We begin with an antibody Fv and its target, an amino acid-binding protein from Myxococcia, of which our sequence may be a single domain. The starting design has no clear way of sitting on it: the prediction cannot place it with confidence. Every structure and outcome we will discuss comes from computation, and none from experiment.

Here is the target: MFQKDIQLCVFLRNQVGKLAEVCDLLGSRGVNIRALNVSPGPDFGVMRMVVDEAGRAEAALEEQGLPFLEVEVLTAELPNRPGMAARLGKKLSEAGVNIEYTFFSGGAPETTALMVFMVSDIEKALECLKDCSLE

And here is the starting design: VH: QVQLQESGPGLVKPSETLSLTCTVSGYSDTRNTEFNWIRQPFGKGLEWMGYIRSYRRTVFNPSLKNRVTISRDTSKNQFSLKLSSVTAADTAVYYCARLVLTSYSWYWGQGTTVTVSS VL: DIQMTQSPSSLSASVGDRVTITCRASQDIGDNLNWYQQKPGKAPKLLIYYADSLQSGVPSRFSGSGSGTDYTFTISSLQPEDIATYFCQQTRKLPQTFGGGTKLEIK

Structure prediction before any mutation:
Amino acid sequence: MFQKDIQLCVFLRNQVGKLAEVCDLLGSRGVNIRALNVSPGPDFGVMRMVVDEAGRAEAALEEQGLPFLEVEVLTAELPNRPGMAARLGKKLSEAGVNIEYTFFSGGAPETTALMVFMVSDIEKALECLKDCSLE
Amino acid sequence: QVQLQESGPGLVKPSETLSLTCTVSGYSDTRNTEFNWIRQPFGKGLEWMGYIRSYRRTVFNPSLKNRVTISRDTSKNQFSLKLSSVTAADTAVYYCARLVLTSYSWYWGQGTTVTVSS
Amino acid sequence: DIQMTQSPSSLSASVGDRVTITCRASQDIGDNLNWYQQKPGKAPKLLIYYADSLQSGVPSRFSGSGSGTDYTFTISSLQPEDIATYFCQQTRKLPQTFGGGTKLEIK
């Protein structure tokens, strides 16, 4: 439900096809991308993802010399209904936890969505969400 | 301005462990960085030995398998190289190098010469 | 491992000449190629990254080109301060590998 997880940040030059190359690489190694976000930058884009097999993904990236970092993030499986992300965001804010960025993996209505949060204090975030029930 | 300085003994006996330290100075954000060790035998090409990144992830050149250890001491802004069971073939100039991943900027130290001799 | 074959191993040219150095990779490296300048007793200095992108602060007489397996480094008009050893580095696949270097001298 709420977990500490590892996000991979892959740094890609802003060129046509670079994202697809990374996705193809991971797919060829049996790695499923659970959530993905790509942010532009002047020289390099940042591909942020949570995967099902982090160790395998890292090995594939290293073999290809693709630069990446590991970042601790909060992951939440939330009901895919209106207002769920806002409720979680309010809870973190009330506990004094800053959200630097967030993204999610969408799904069919009334299913669960995986949300990824980069937060200022992940241990405090987990503590304040300990008794949280989202329906 | 970030600077890198290698330090360690210049002479190591065969079969011993070569140990080097790279000190990083200057003000910088280290979150998006990779620290590399690269060596150059005299009159020969450069050889990448390995790197260390955030969360202590390390990767080493397979040609040096089982002999290389790279570690990091963030409290001292240092990272270290250990190369075990050295031979004369390990005589080289050793460089530490920092890659800033968001700008693809490489910063190299001046290098330190290590001679392996009886 | 991806082998990088750099040529020539040494080169002599006059001030104002156009200088060309090549690197060939043993397999496609997708423009993941850097060019460095190294003067004796000094740290290597990055000049060109991703085959053709000029590093900030590097004079415009330096350029890179190429794709796939064949890459070229060019000095459009040689200056006296360009005396150095130049080498390429591929970063497509670990282990990263380097060309053997080209020693550049003034006639």

Residues are numbered sequentially along each chain. Each candidate is made from, and compared with, the best design so far, which we call the working design.

## Candidate 1

We start with heavy-chain Arg53Tyr and Arg57Asp, plus light-chain Leu94Phe, and computed binding goes down. CDR-H2 trades positive charges for a ring and an acid, while CDR-L3 gains bulk. Neither design can be placed reliably, so contacts offer no explanation. We keep the starting design.

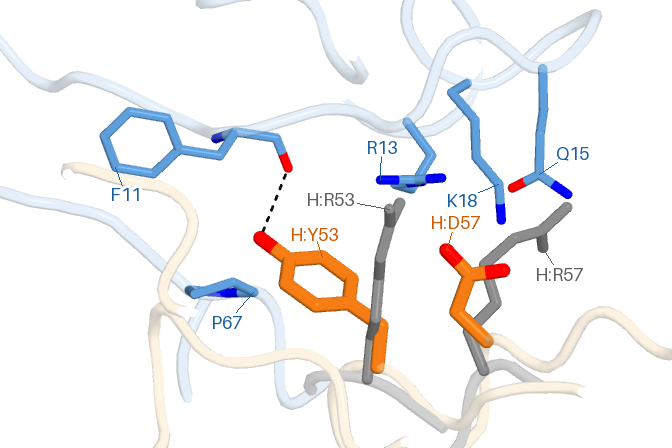
Heavy-chain Arg57Asp and Arg53Tyr, with the old binder laid onto the new pose, old side chains in gray, new ones in orange, and target Phe11, Arg13 and Pro67 in blue. In every panel, a dashed line is a polar contact in that particular model; the text follows the consensus of the predictions, so the two can differ.

## Candidate 2

Heavy-chain Arg57Ser comes with light-chain Tyr49Phe and Lys93Asp. Computed binding drops. These substitutions make the antibody more negative and remove a framework hydroxyl, but without a dependable pose we cannot say which matters. We set them aside.

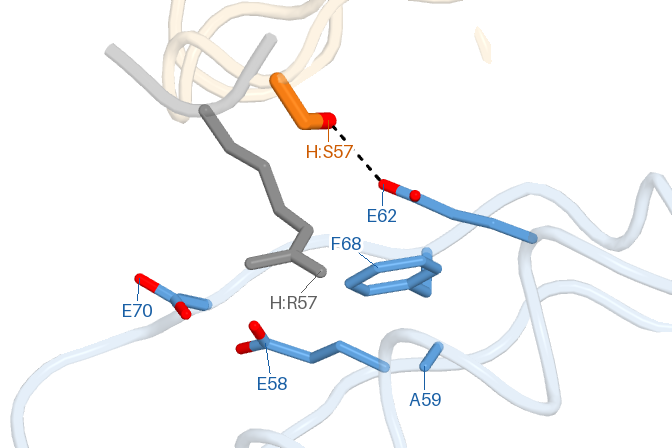
Heavy-chain Arg57Ser with target Glu62, Phe68 and Glu70.

## Candidate 3

With heavy-chain Tyr55Arg and light-chain Leu94Phe, computed binding goes down. This time CDR-H2 gains a positive charge and gives up a ring. The placement stays uncertain, leaving the cause open, and neither substitution is kept.

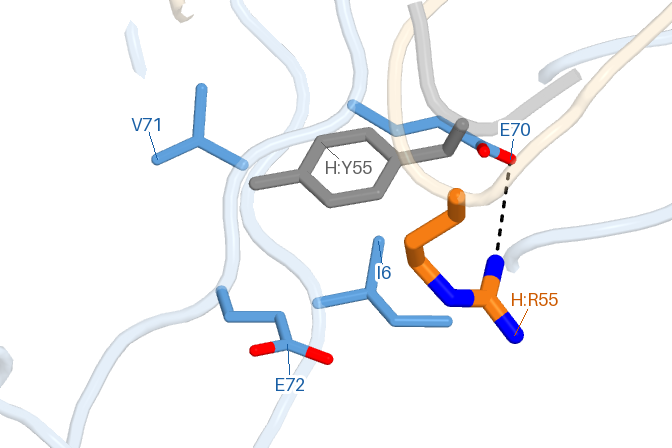
Heavy-chain Tyr55Arg with target Ile6, Glu70, Val71 and Glu72.

## Candidate 4

Next are heavy-chain Tyr55Gly and Arg57His, with light-chain Ser53Asp. Computed binding stays about level. Glycine should make CDR-H2 more flexible, and aspartate adds an acid to CDR-L2, yet no clear binding mode emerges. The working design is unchanged.

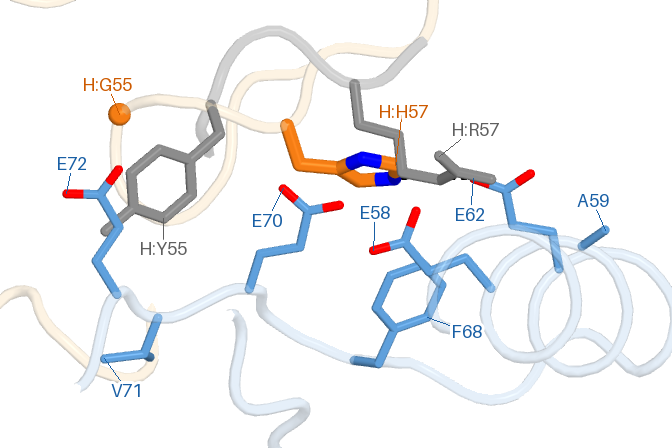
Heavy-chain Arg57His and Tyr55Gly with target Glu62, Phe68, Glu70 and Val71.

## Candidate 5

Heavy-chain Tyr51Asn and Ser103Gly together take computed binding down. Both shrink a side chain, in CDR-H2 and CDR-H3 respectively. We have no trustworthy contacts to interpret, and we stay with the starting design.

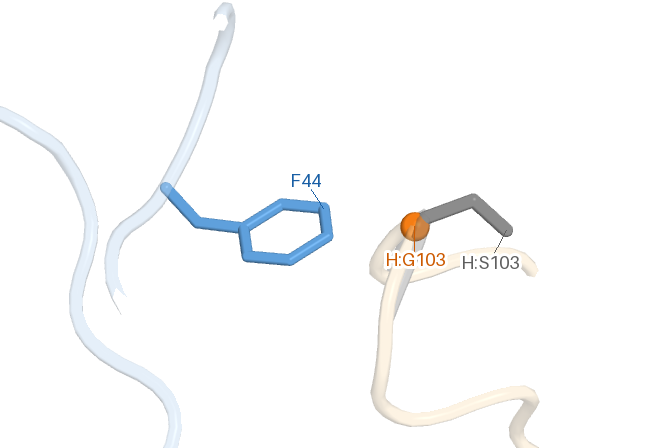
Heavy-chain Ser103Gly with target Phe44.

## Candidate 6

Now take heavy-chain Arg53Gly and Tyr55Arg, with light-chain Leu94Ile: computed binding falls. In effect, a positive charge moves along CDR-H2, which also loses a ring, and a CDR-L3 side chain changes its branching. The pose is too uncertain to tell us why this hurts, and we discard the candidate.

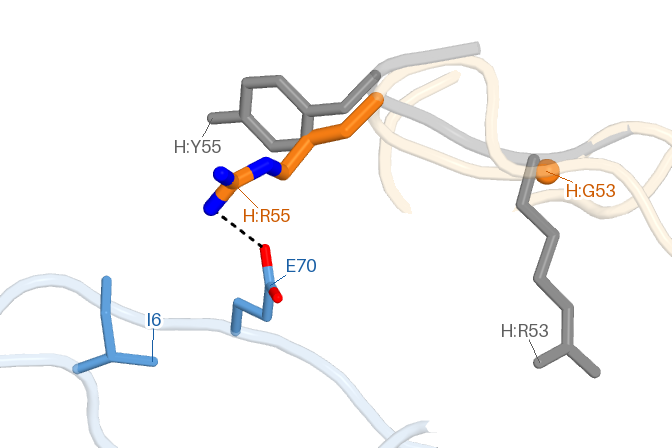
Heavy-chain Tyr55Arg and Arg53Gly with target Ile6 and Glu70, the old binder laid onto the new pose.

## Candidate 7

Heavy-chain Asn32Phe and Glu34Tyr both lie in CDR-H1. Computed binding goes up sharply, and this becomes the working design.

Where the old asparagine and glutamate had no partners we could identify, we now have a credible interface. Heavy-chain Phe32 rests against target Phe11 and Leu69. Heavy-chain Tyr34 lies against target Phe68 and hydrogen-bonds to its backbone. These target residues are hydrophobic and sit in strands, so rings probably cover them better than an amide and an acid could. Tyrosine also offers a polar group to the backbone. The substitutions arrive together, so we credit the pair.

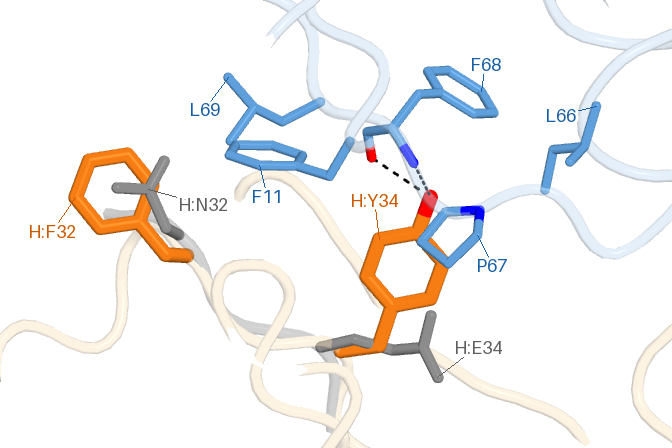
Heavy-chain Asn32Phe and Glu34Tyr with target Phe11, Pro67, Phe68 and Leu69.

## Candidate 8

Heavy-chain Thr102Ile is paired with light-chain Tyr50Trp, and computed binding goes down. In CDR-H3, the threonine sits against target Phe11, whereas isoleucine only grazes Phe11 and Phe44. In CDR-L2, tryptophan preserves tyrosine's contacts with target Arg13 and Phe44 and adds a hydrogen bond from its backbone to Arg13.

Elsewhere, light-chain Asp31 gains a salt bridge to target Arg13, and heavy-chain Leu101 reaches target Phe68. But heavy-chain Tyr104 leaves target Phe44, and heavy-chain Ser54 loses its hydrogen bond to the backbone of target Glu70. A looser CDR-H3 fit may outweigh the gains. We keep neither substitution.

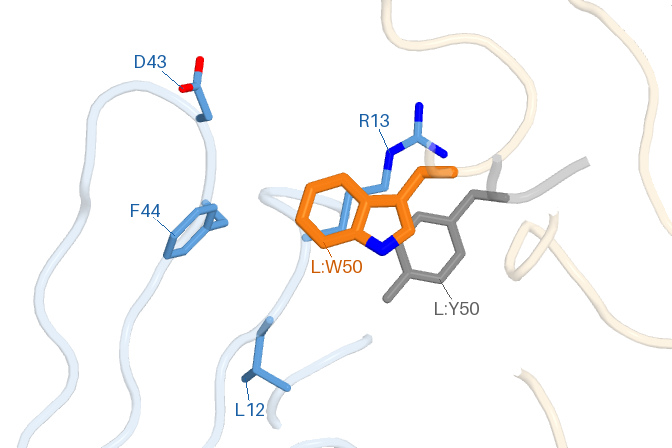
Light-chain Tyr50Trp with target Arg13, Asp43 and Phe44.

## Candidate 9

With heavy-chain Thr30Ser, Thr33Ser and Arg53Ala, computed binding goes up, and we carry all three forward. In CDR-H1, position 30 has no lasting target contact either way, while the new Ser33 just brushes target Leu69. In CDR-H2, Arg53 forms salt bridges with target Glu62 and Glu70 and leans on Phe68. Alanine gives all that up for a faint touch on target Leu69.

So why the improvement? Notice the neighbors. Heavy-chain Arg57 switches its salt bridge from target Glu70 to Glu62 and settles against Phe68. Heavy-chain Tyr55 meets target Glu70, although heavy-chain Ser54 loses its hydrogen bonds there. Removing an arginine may relieve crowding in the loop, but we cannot separate that from the serines' effects.

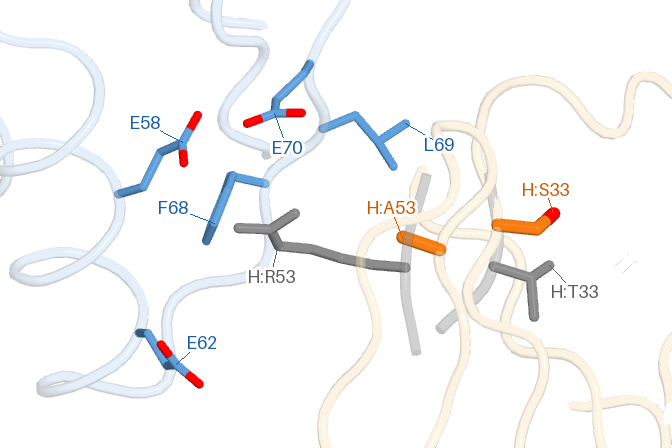
Heavy-chain Arg53Ala and Thr33Ser with target Glu62, Phe68, Leu69 and Glu70.

## Candidate 10

Heavy-chain Phe32Val and Tyr34Ser, along with light-chain Arg92Gly, bring computed binding down. Valine keeps target Leu69 and finds Cys9 and Val71, but loses Phe11. Serine also keeps target Leu69, but loses Pro67 and the hydrogen bond to the Phe68 backbone. In CDR-L3, arginine's contacts with target Gln64 and Gly65 dwindle to glycine's light touch on Glu62 and Gly65.

The antibody shifts, making some new contacts while heavy-chain Arg31 loses its salt bridge to target Glu100. The smaller side chains seem unable to hold the earlier arrangement, so the working design stands.

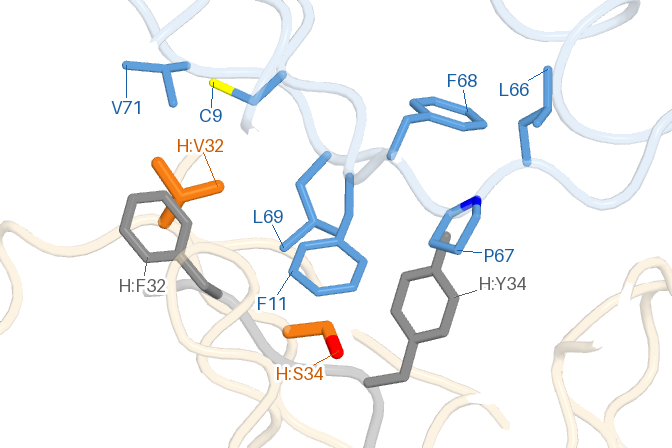
Heavy-chain Phe32Val and Tyr34Ser with target Cys9, Phe11, Pro67, Phe68, Leu69 and Val71.

## Candidate 11

Here we have heavy-chain Tyr34Asn and light-chain Thr91Leu. Computed binding goes far down. In the working design, the tyrosine covers target Pro67 and Leu69 and bonds to the Phe68 backbone, while the CDR-L3 threonine only skims target Gly65. After the change, the antibody can no longer be placed reliably. Asparagine can form hydrogen bonds, but plausibly lacks the necessary reach and surface; the bulkier leucine may also contribute. We drop both.

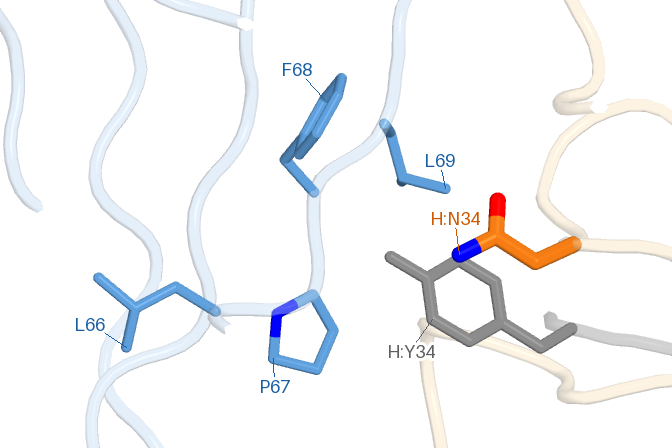
Heavy-chain Tyr34Asn with target Pro67, Phe68 and Leu69.

## Candidate 12

When heavy-chain Tyr34Leu joins light-chain Leu94Phe, computed binding drops steeply. The new heavy-chain leucine hardly reaches target Leu69, and tyrosine's contacts with target Pro67 and the Phe68 backbone disappear. On the light chain, the old leucine rests on target Glu62, but phenylalanine finds no regular partner. This suggests that hydrophobicity alone cannot replace the tyrosine, though either substitution could carry some blame. Neither is retained.

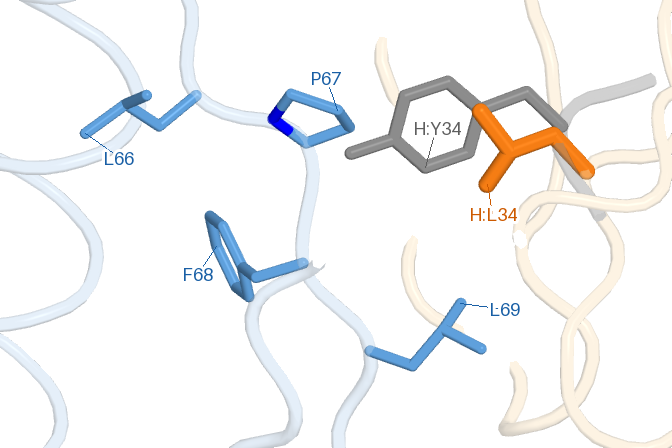
Heavy-chain Tyr34Leu with target Pro67, Phe68 and Leu69.

## Candidate 13

Heavy-chain Phe35Tyr and light-chain Leu94Asn move computed binding up, and both enter the working design. Heavy-chain position 35, in CDR-H1, has no persistent target contact with either ring, and the light-chain asparagine gives up leucine's contact with target Glu62. Heavy-chain Arg57 replaces Tyr55 against target Glu70, while light-chain Arg92 loses its backbone hydrogen bond to target Gly65. These contacts do not explain the gain.

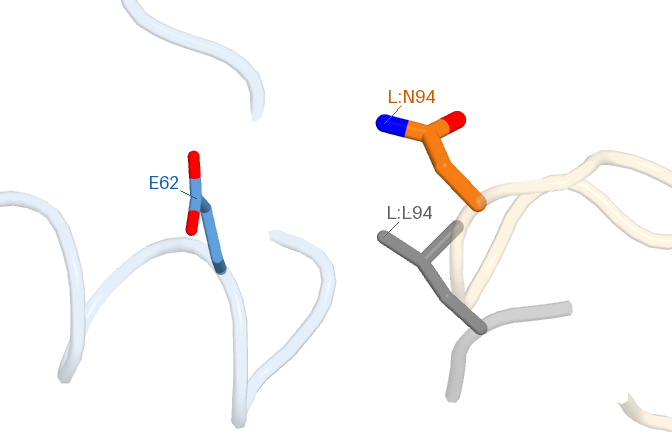
Light-chain Leu94Asn with target Glu62.

## Candidate 14

Consider heavy-chain Arg56Gly with light-chain Gly30Ser and Asn94His. Computed binding is essentially unchanged. These positions, in CDR-H2, CDR-L1 and CDR-L3, do not consistently touch the target before or after, which probably explains the tolerance. The working design stays as it is.

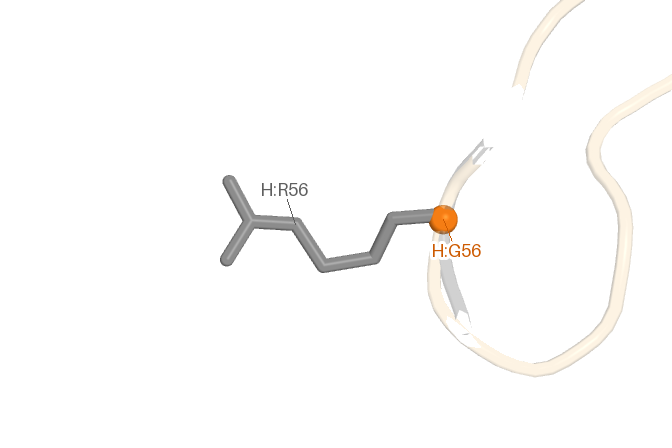
Heavy-chain Arg56Gly, with no target residue near enough to draw.

## Candidate 15

Heavy-chain Tyr55Pro arrives with light-chain Tyr50Ile and Arg92Ser, and computed binding goes down a long way. The heavy-chain tyrosine spans target Leu69 and Val71, whereas proline meets Glu70 instead. Light-chain Ile50 still contacts target Arg13 and Phe44. Light-chain Ser92 exchanges arginine's packing against target Gln64 for a backbone hydrogen bond with Gly65. Uncovering the hydrophobic strand residues is one likely cost, and proline may also strain CDR-H2, but no single cause is isolated. We leave this candidate behind.

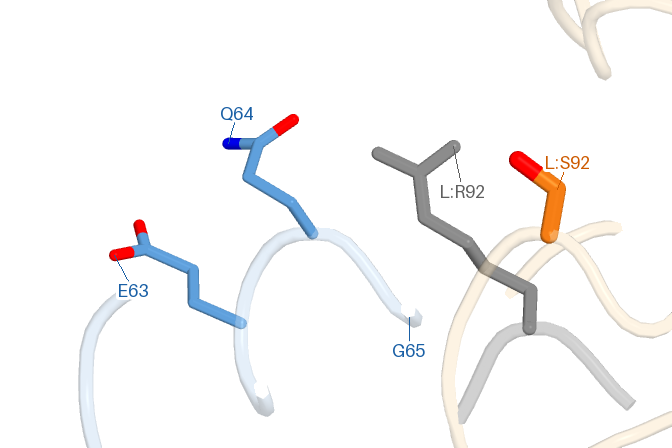
Light-chain Arg92Ser with target Glu63, Gln64 and Gly65.

## Candidate 16

With heavy-chain Ser54Leu and Tyr55Val, both in CDR-H2, computed binding falls sharply. Serine fits against target Leu69, but the larger leucine makes no sustained contact. Valine, like proline before it, meets target Glu70 instead of Leu69 and Val71. Farther away, light-chain Tyr50 loses target Phe44, while light-chain Asp52 gains a salt bridge to target Arg13. Lost hydrophobic packing again seems a reasonable explanation, and we keep neither substitution.

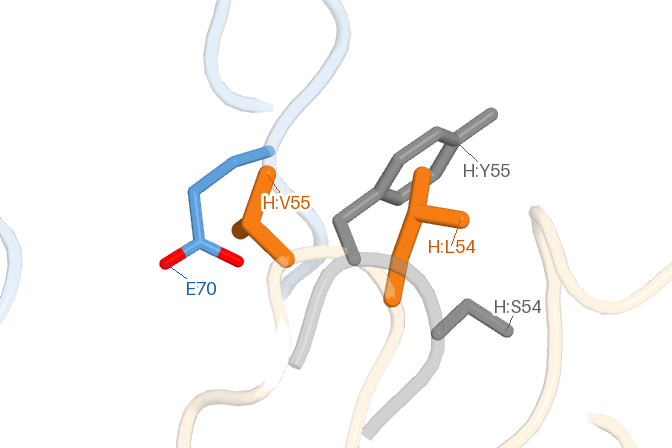
Heavy-chain Tyr55Val and Ser54Leu with target Glu70, the old binder laid onto the new pose.

## The resulting design

The best design overall is candidate 13, with a confidently predicted interface and computed binding far above the start. It carries heavy-chain Thr30Ser, Asn32Phe, Thr33Ser, Glu34Tyr, Phe35Tyr and Arg53Ala, plus light-chain Leu94Asn.

Here is its sequence: VH: QVQLQESGPGLVKPSETLSLTCTVSGYSDSRFSYYNWIRQPFGKGLEWMGYIASYRRTVFNPSLKNRVTISRDTSKNQFSLKLSSVTAADTAVYYCARLVLTSYSWYWGQGTTVTVSS VL: DIQMTQSPSSLSASVGDRVTITCRASQDIGDNLNWYQQKPGKAPKLLIYYADSLQSGVPSRFSGSGSGTDYTFTISSLQPEDIATYFCQQTRKNPQTFGGGTKLEIK

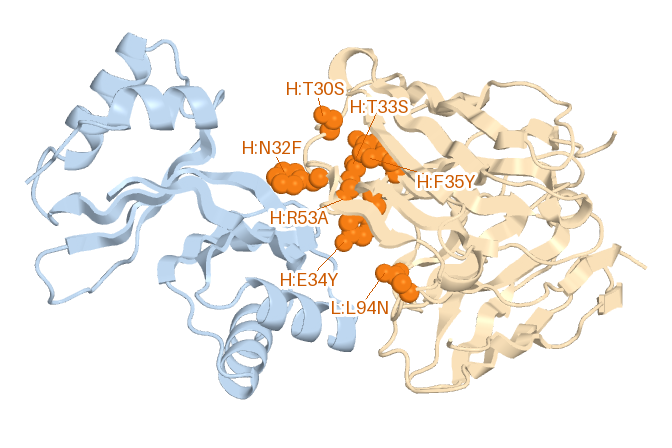
The whole final complex, with the target in pale blue, the binder in pale orange, and side chains that differ from the start as orange spheres.

So what does this target want? The predictions favor aromatic cover over its hydrophobic strand residues, especially Phe11 and Leu69. On the heavy chain, that means phenylalanine at 32, tyrosine at 34 to combine packing with a hydrogen bond to the target's Phe68 backbone, and tyrosine at 55 to span target Leu69 and Val71. Small residues at heavy-chain 53 and 54 appear to suit this arrangement. Heavy-chain Leu101, Thr102 and Tyr104 extend the cover across target Pro67, Phe11 and Phe44.

Around that core, the favored design pairs heavy-chain Arg31 and Arg57 with target Glu100 and Glu62, respectively. Light-chain Tyr50 and Ser53 engage target Arg13, and light-chain Arg92 rests on target Gln64.

The predictions argue against swapping the rings at heavy-chain 32, 34 and 55 for smaller side chains once this interface has formed, and against extra bulk at heavy-chain 54 and 102, although each of those changes is tested only alongside others. They also caution against chasing salt bridges: computed binding can rise when some are lost, and fall when one is gained while hydrophobic packing slips.